Reading the interface between a minibinder and a bacterial ABM domain protein

The target is a bacterial ABM domain-containing protein: MIVAAFKYKVNPEFQEEFEGLYSYARKHVSMIEGYDGHEVYNGENGHNMLVVYFKDKDSFLIWDEHPEHKKYKERGKTEIFESYDVSVGEVFERHTK

The starting design is a 63-residue minibinder: GRFRLVDFYLGFNKKKKRYIVLLYFERENPDGTPSYYIIIVEGPDKEVTREYAREVFESVLNR

Predicted starting complex, target first:
Amino acid sequence: MIVAAFKYKVNPEFQEEFEGLYSYARKHVSMIEGYDGHEVYNGENGHNMLVVYFKDKDSFLIWDEHPEHKKYKERGKTEIFESYDVSVGEVFERHTK
Amino acid sequence: GRFRLVDFYLGFNKKKKRYIVLLYFERENPDGTPSYYIIIVEGPDKEVTREYAREVFESVLNR
């Protein structure tokens, strides 16, 4: 299982645009074969995280190279995000209480 | 192997009403190159989840 962890802080003046972009991206990622869900987490100081699960690395790469995802990445880098950081890795262990 | 904590994230999922801690680990392969691992810890309460994540973190360091 692969997790793509996108940590971001939205530039306050682009909050409405971000919400539209997220809605658009969410719709398309759910159609990727091997997509296994996503969750959004809210951290301190407006640092949020979008966590997307994929069955394997090939499934993640389909999304990473997807034309609609490329549009999303360009919009985010140029105007929407105050800061962002992407981590991609294999889920080694999962602990739940 | 040698595990090193690179970063962590604590957050709250408003829809599920649950907390997460993501632990980012680096492990050195036999050939000296790094491999990256993510450990996911979820729970219903901020302090419970943070404490559980600490226990998991310490466990990994002792392997």

The site is mostly beta strand. The binder's third strand pairs, backbone to backbone, with target residues Glu90 to Lys97, and its helix lies against target His95 and Lys97. Its first strand hydrogen bonds to target Asn42, while side chains from its first two strands cover the target's sheet around Tyr41 and Met49. The structures and outcomes described here are all predictions, untested by experiment.

After Y9H, K14R and V41M, the binder is predicted to hold the target about as tightly as the starting design does. On the first strand, binder Tyr9 hydrogen bonds to the target backbone at Tyr41, Gly43, His47 and Met49; the shorter histidine loses those bonds but still touches target Lys7 and Met49. Binder Arg14, in a loop, adds a hydrogen bond to target Asn42, and Met41 rests on target His95 as valine did. Gains may offset losses, and the starting design stays.

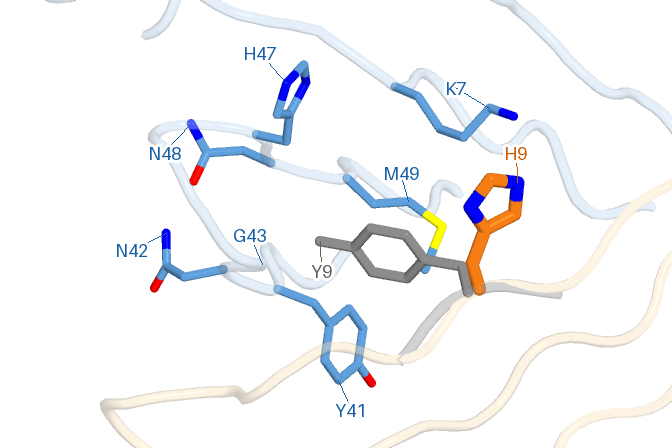
Y9H, with the old side chain in gray, the new one in orange, and target residues including Lys7, Tyr41 and Met49 in blue. The close-ups each come from a single predicted structure, whose polar contacts are dashed; a bond that most other predictions lack is treated as absent in the text.

With G11I, N13L and R18W in place, the binder is expected to bind more loosely. Binder Ile11 reaches target Met49, but nearby binder Tyr9 loses its bonds to the backbone of target Tyr41 and Gly43, perhaps through crowding. Binder Leu13 and Trp18 give up hydrogen bonds to target Glu39 and the Lys97 backbone, respectively, offering only packing in return. The swaps are dropped.

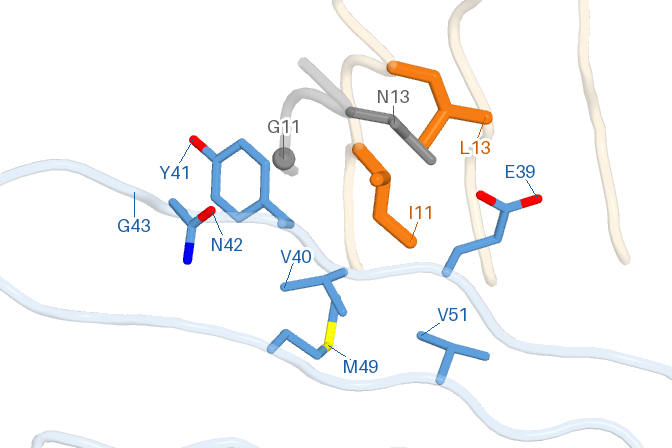
G11I and N13L beside target Glu39, Tyr41, Gly43 and Met49.

Once I20K is made, the modelled interaction is strengthened. The isoleucine, on the binder's second strand, simply leans on target Tyr41. Lysine keeps that contact while forming a salt bridge with target Glu39 and a hydrogen bond to target Tyr53, so a hydrocarbon stem with a charged tip seems to suit this partly polar spot. Binder Asp7 also gains a salt bridge to target Lys7. This becomes the best design so far.

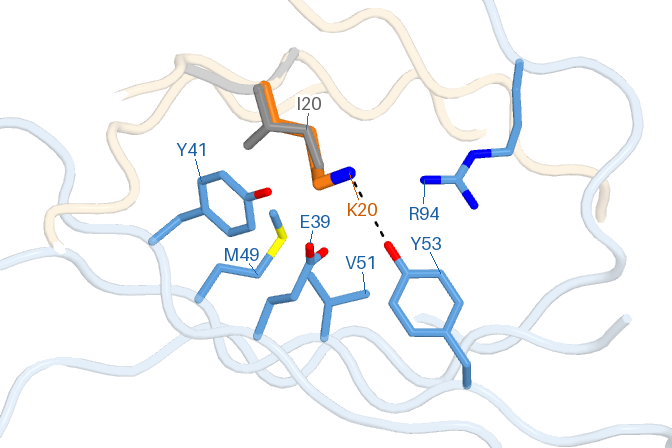
I20K among target Glu39, Tyr41 and Tyr53.

Predicted binding after Y9F, Y36L and N62S is far worse than that of the best design so far. Lacking the hydroxyl, binder Phe9 loses the hydrogen bonds to the target backbone. Binder Leu36 keeps the strand pairing with target Glu90 and adds contact with Gly89, while binder position 62 has no steady partner either way. Binder Tyr24 also lets go of target Val88. The blame cannot be divided among the swaps, and the variant is set aside.

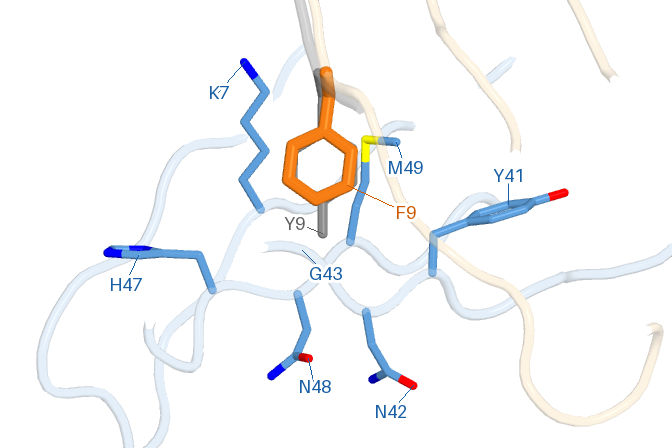
Y9F near target Lys7, Tyr41, Gly43, His47 and Met49.

F12Y, L22F and I40E together likely leave complex formation about unchanged in the model. Binder Tyr12 keeps the backbone bond to target Asn42, and Phe22 extends leucine's contact with target Met49 to Tyr41 and Val51. On the third strand, binder Glu40 gives up target Val91 but hydrogen bonds to target Tyr53 and pairs with the charge of Arg94. Binder Lys20 loses its own bond to that tyrosine, which may offset the gains. Nothing is carried forward.

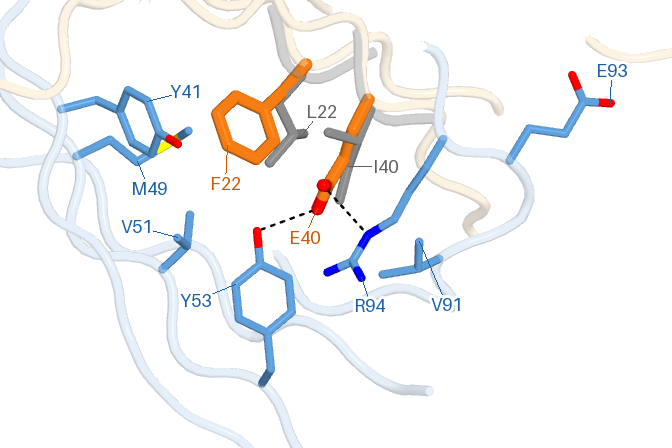
I40E and L22F with target Tyr41, Met49, Val51, Tyr53 and Arg94.

After D7N, Y24F and I40L, the binder's predicted hold is about as tight as that of the best design so far. Binder Asn7 trades a salt bridge with target Lys7 for hydrogen bonds to target Lys7, Asp85 and Ser87, and removes a negative charge near that aspartate. Binder Phe24 loses the bond to the target Val88 backbone but keeps its packing, and Leu40 reproduces isoleucine's contacts. These conservative swaps are not kept.

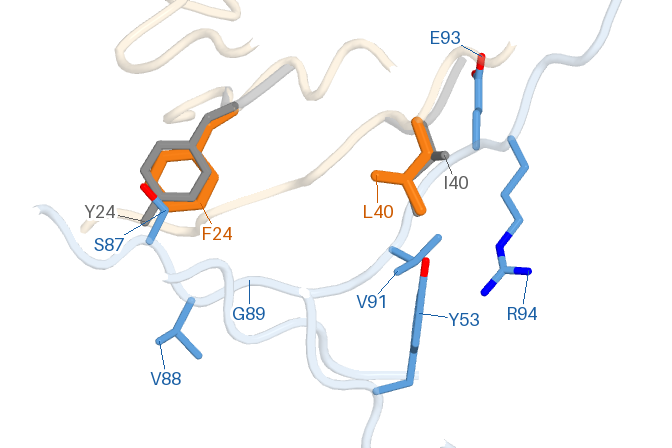
I40L and Y24F with target Ser87, Val88, Val91 and Arg94.

In the Y9L and K14P variant, the binder is computed to bind more loosely. Of the tyrosine's partners, binder Leu9 retains only target Met49, with no hydrogen bond. Binder Pro14 only grazes the target, like the lysine before it, and the salt bridge from binder Asp7 to target Lys7 disappears. The thinner contact around position 9 is a plausible cause, though proline could also strain the loop. Both swaps are dropped.

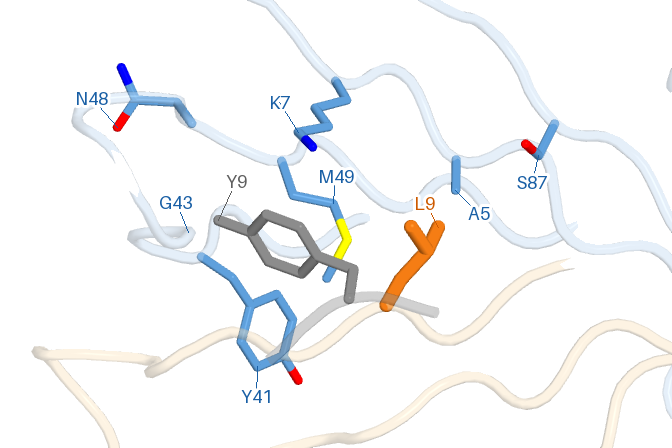
Y9L near target Lys7, Tyr41, Asn48 and Met49.

Once Y36R and E42D are made, the predicted interaction is severely undermined. These residues sit toward opposite ends of the binder's third strand, and both keep their backbone pairing. Binder Arg36 even adds a hydrogen bond to target Ser87, and Asp42 touches target Thr96. Binder Asn13 and Tyr24 lose bonds to the target backbone, but the contacts do not readily explain so large a drop. Neither swap is kept.

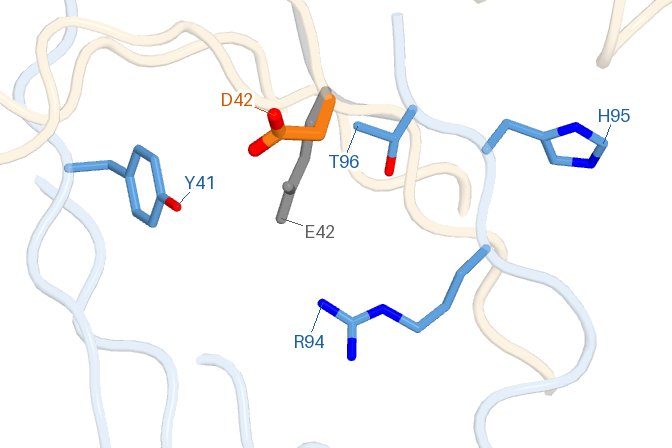
E42D beside target Tyr41, Arg94, His95 and Thr96.

Computed binding after L10Y, F12I and E42K is far worse than that of the best design so far. Beforehand, binder Leu10 only brushes target Gly43, while Phe12 makes a backbone bond with target Asn42 and binder Glu42 pairs with target His95 and Lys97. The variant cannot be placed reliably, so its contacts are unknown. A lysine near target Arg94 might be repelled, but that is conjecture. The variant is discarded.

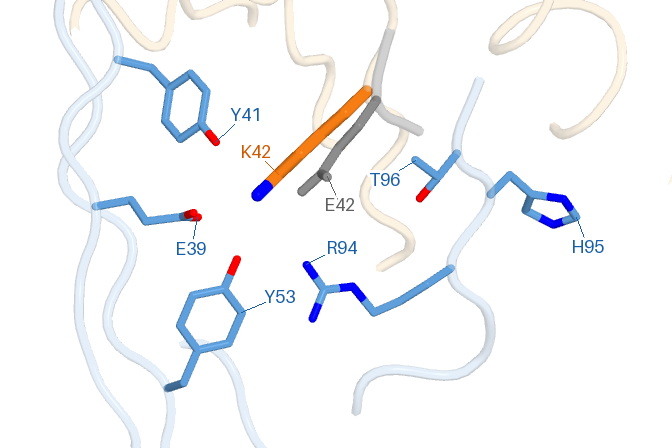
E42K, with the variant laid onto the earlier design's pose, near target Glu39, Tyr41, Arg94 and His95.

Y9F, F12Y and Y52L are predicted to leave complex formation essentially unaffected. Binder Phe9 again loses the hydroxyl's bonds, but here its ring lies against target Gly43 and His47 as well as Lys7, Asn48 and Met49. Binder Tyr12 keeps its backbone bond, and Leu52, on the helix, retains target His95 and Lys97 while losing Thr96. The hydroxyl therefore seems dispensable in some settings, and its loss alone is unlikely to explain the earlier Y9F result. The best design so far stands.

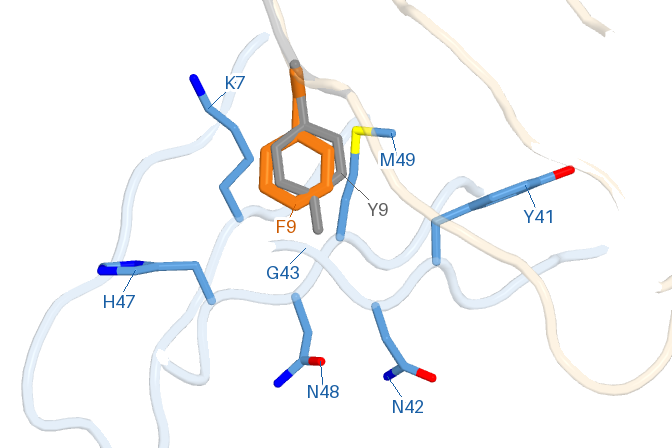
Y9F with target Lys7, Gly43, His47, Asn48 and Met49.

After F8M, Y9R and Y52M, the binder is expected to hold on far more loosely. Binder Arg9 forms a salt bridge with target Asp85 and a hydrogen bond to Ser87, abandoning tyrosine's bonds to the target backbone. Binder Met52 loses target Thr96, and binder Asp7 loses its salt bridge. Position 8 makes no lasting target contact either way, so any effect there may come through the binder's fold. The new charge pair does not rescue this step, and the swaps are dropped.

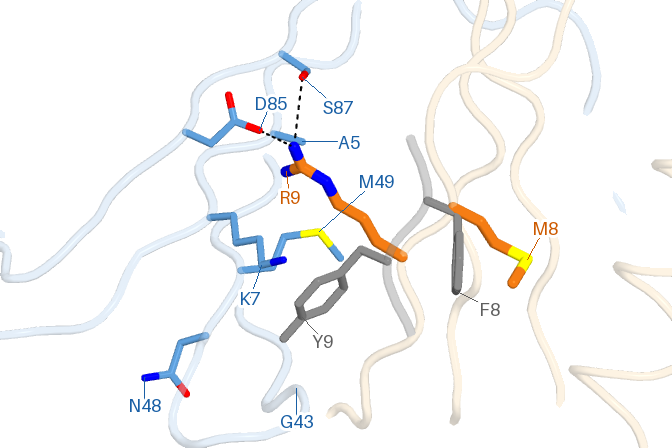
Y9R and F8M near target Lys7, Met49, Asp85 and Ser87.

With G11L and Y52H in place, the binder is predicted to bind much more loosely. Binder His52 keeps target His95 and Lys97 but loses Thr96. Binder Leu11 presses on target Tyr41, and binder Tyr9 loses its bonds to the backbone of target Tyr41 and Gly43, just as in the G11I variant. Glycine may be what lets the chains approach closely here, although neither step isolates it. This variant is also dropped.

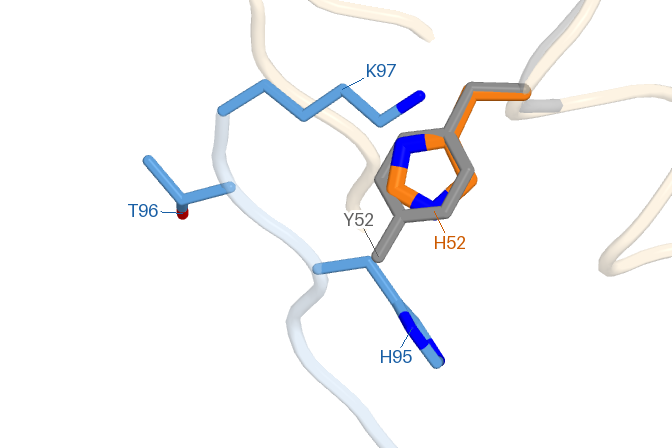
Y52H, with the old binder laid onto the new pose, beside target His95, Thr96 and Lys97.

Once I39A and I40E are made, the computed interaction is strengthened. Binder Glu40 keeps the strand pairing and again exchanges contact with target Val91 for a hydrogen bond to target Tyr53 and a salt bridge with Arg94. This time binder Lys20 keeps its bond to the same tyrosine. The smaller binder Ala39 loses target Glu93 but still touches Phe92, which binder Phe25 now reaches too, perhaps using the freed space. Either swap could be responsible, and both enter the best design so far.

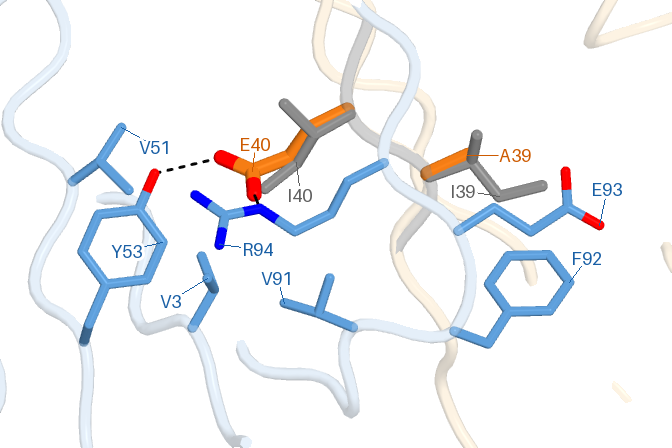
I40E and I39A with target Tyr53, Phe92, Glu93 and Arg94.

Predicted binding after L22F, Y24F and Y36L is better than that of the best design so far. Binder Phe22 spreads from target Met49 onto Tyr41 and Val51. Binder Phe24 gives up target Val88, hydrogen bond included, and reaches target Ala5, Lys7 and Met49, while binder Leu36 covers target Ser87, Val88 and Gly89. Binder Lys20 shifts its hydrogen bond from target Tyr53 to Tyr41. Each swap has appeared before in a variant that brought no gain, so their fuller coverage of the sheet may depend on their neighbors. All are kept.

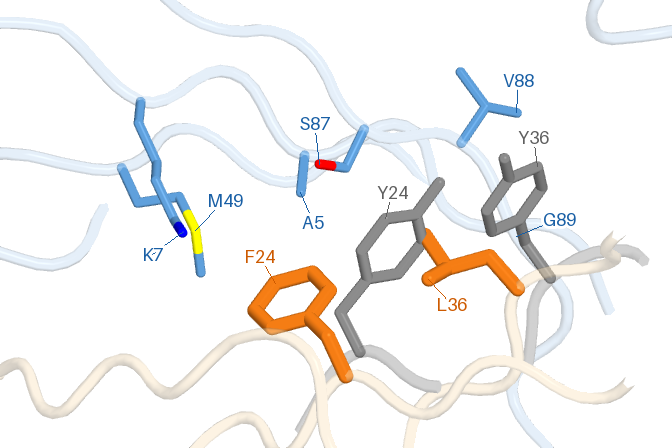
Y24F and Y36L against target Ala5, Lys7, Met49 and Ser87 to Gly89.

F12T, R18E and F22V are predicted to disfavor complex formation strongly. Binder Val22 retains only target Met49, losing Tyr41 and Val51. Binder Glu18 loses arginine's bond to the target Lys97 backbone, while binder Thr12 keeps its backbone pairing. The salt bridge from binder Lys20 to target Glu39 goes too, as does binder Phe24's contact with target Met49. Lost packing and the charge reversal may both contribute, and the swaps are dropped.

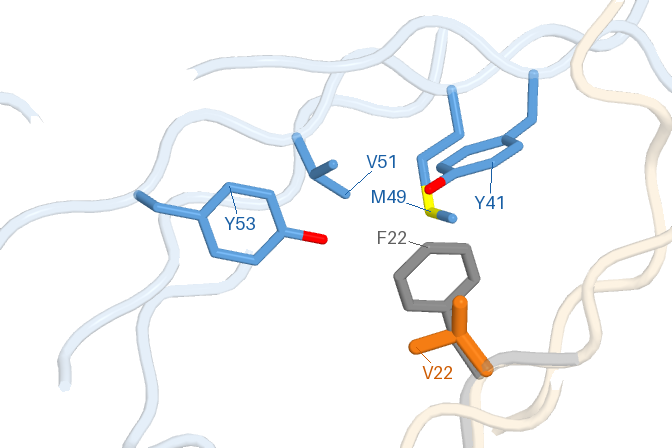
F22V over target Tyr41, Met49, Val51 and Tyr53.

After K46P, the binder is predicted to hold on about as tightly as the best design so far does. Lys46, near the start of the binder's helix, forms a salt bridge with target Glu44, whereas proline makes no steady contact. That peripheral charge pair apparently contributes little. The swap is not kept.

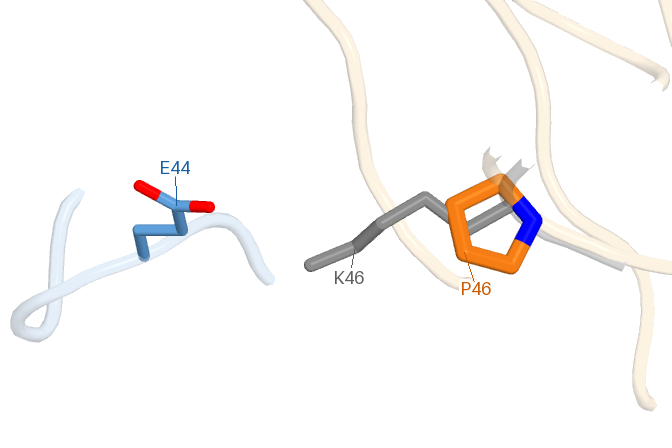
K46P near target Glu44.

The best design overall carries I20K, L22F, Y24F, Y36L, I39A and I40E, and is predicted to bind far better than the start, with a confidently modelled interface: GRFRLVDFYLGFNKKKKRYKVFLFFERENPDGTPSLYIAEVEGPDKEVTREYAREVFESVLNR

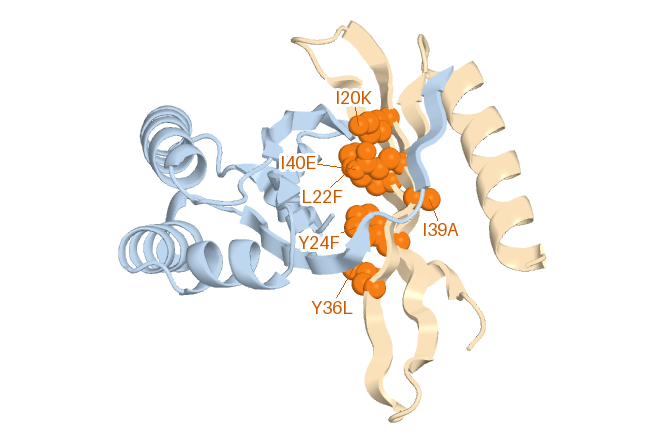
The whole final complex, with the target in pale blue, the binder in pale orange, and side chains that differ from the start as orange spheres.

The predictions favor a binder whose third strand pairs with target Glu90 to Lys97 through positions 36, 38, 40 and 42, and whose backbone at position 12 meets target Asn42. On that frame they favor broad nonpolar coverage, with phenylalanines at binder positions 22 and 24 around target Met49, together with leucine at 36. The polar side of the site suits complementary charges: binder Lys20 for target Glu39, the only gain traced to a single swap, and binder Glu40, accompanied by Ala39, for target Tyr53 and Arg94.

The predictions also favor an aromatic ring at binder position 9, most safely tyrosine, along with glycine at 11, arginine at 18 and glutamate at 42. They argue against leucine or arginine at 9, bulk at 11, a small side chain at 22, and shortening or reversing the charge of the side chain at 42, though each of these warnings comes from swaps made in combination.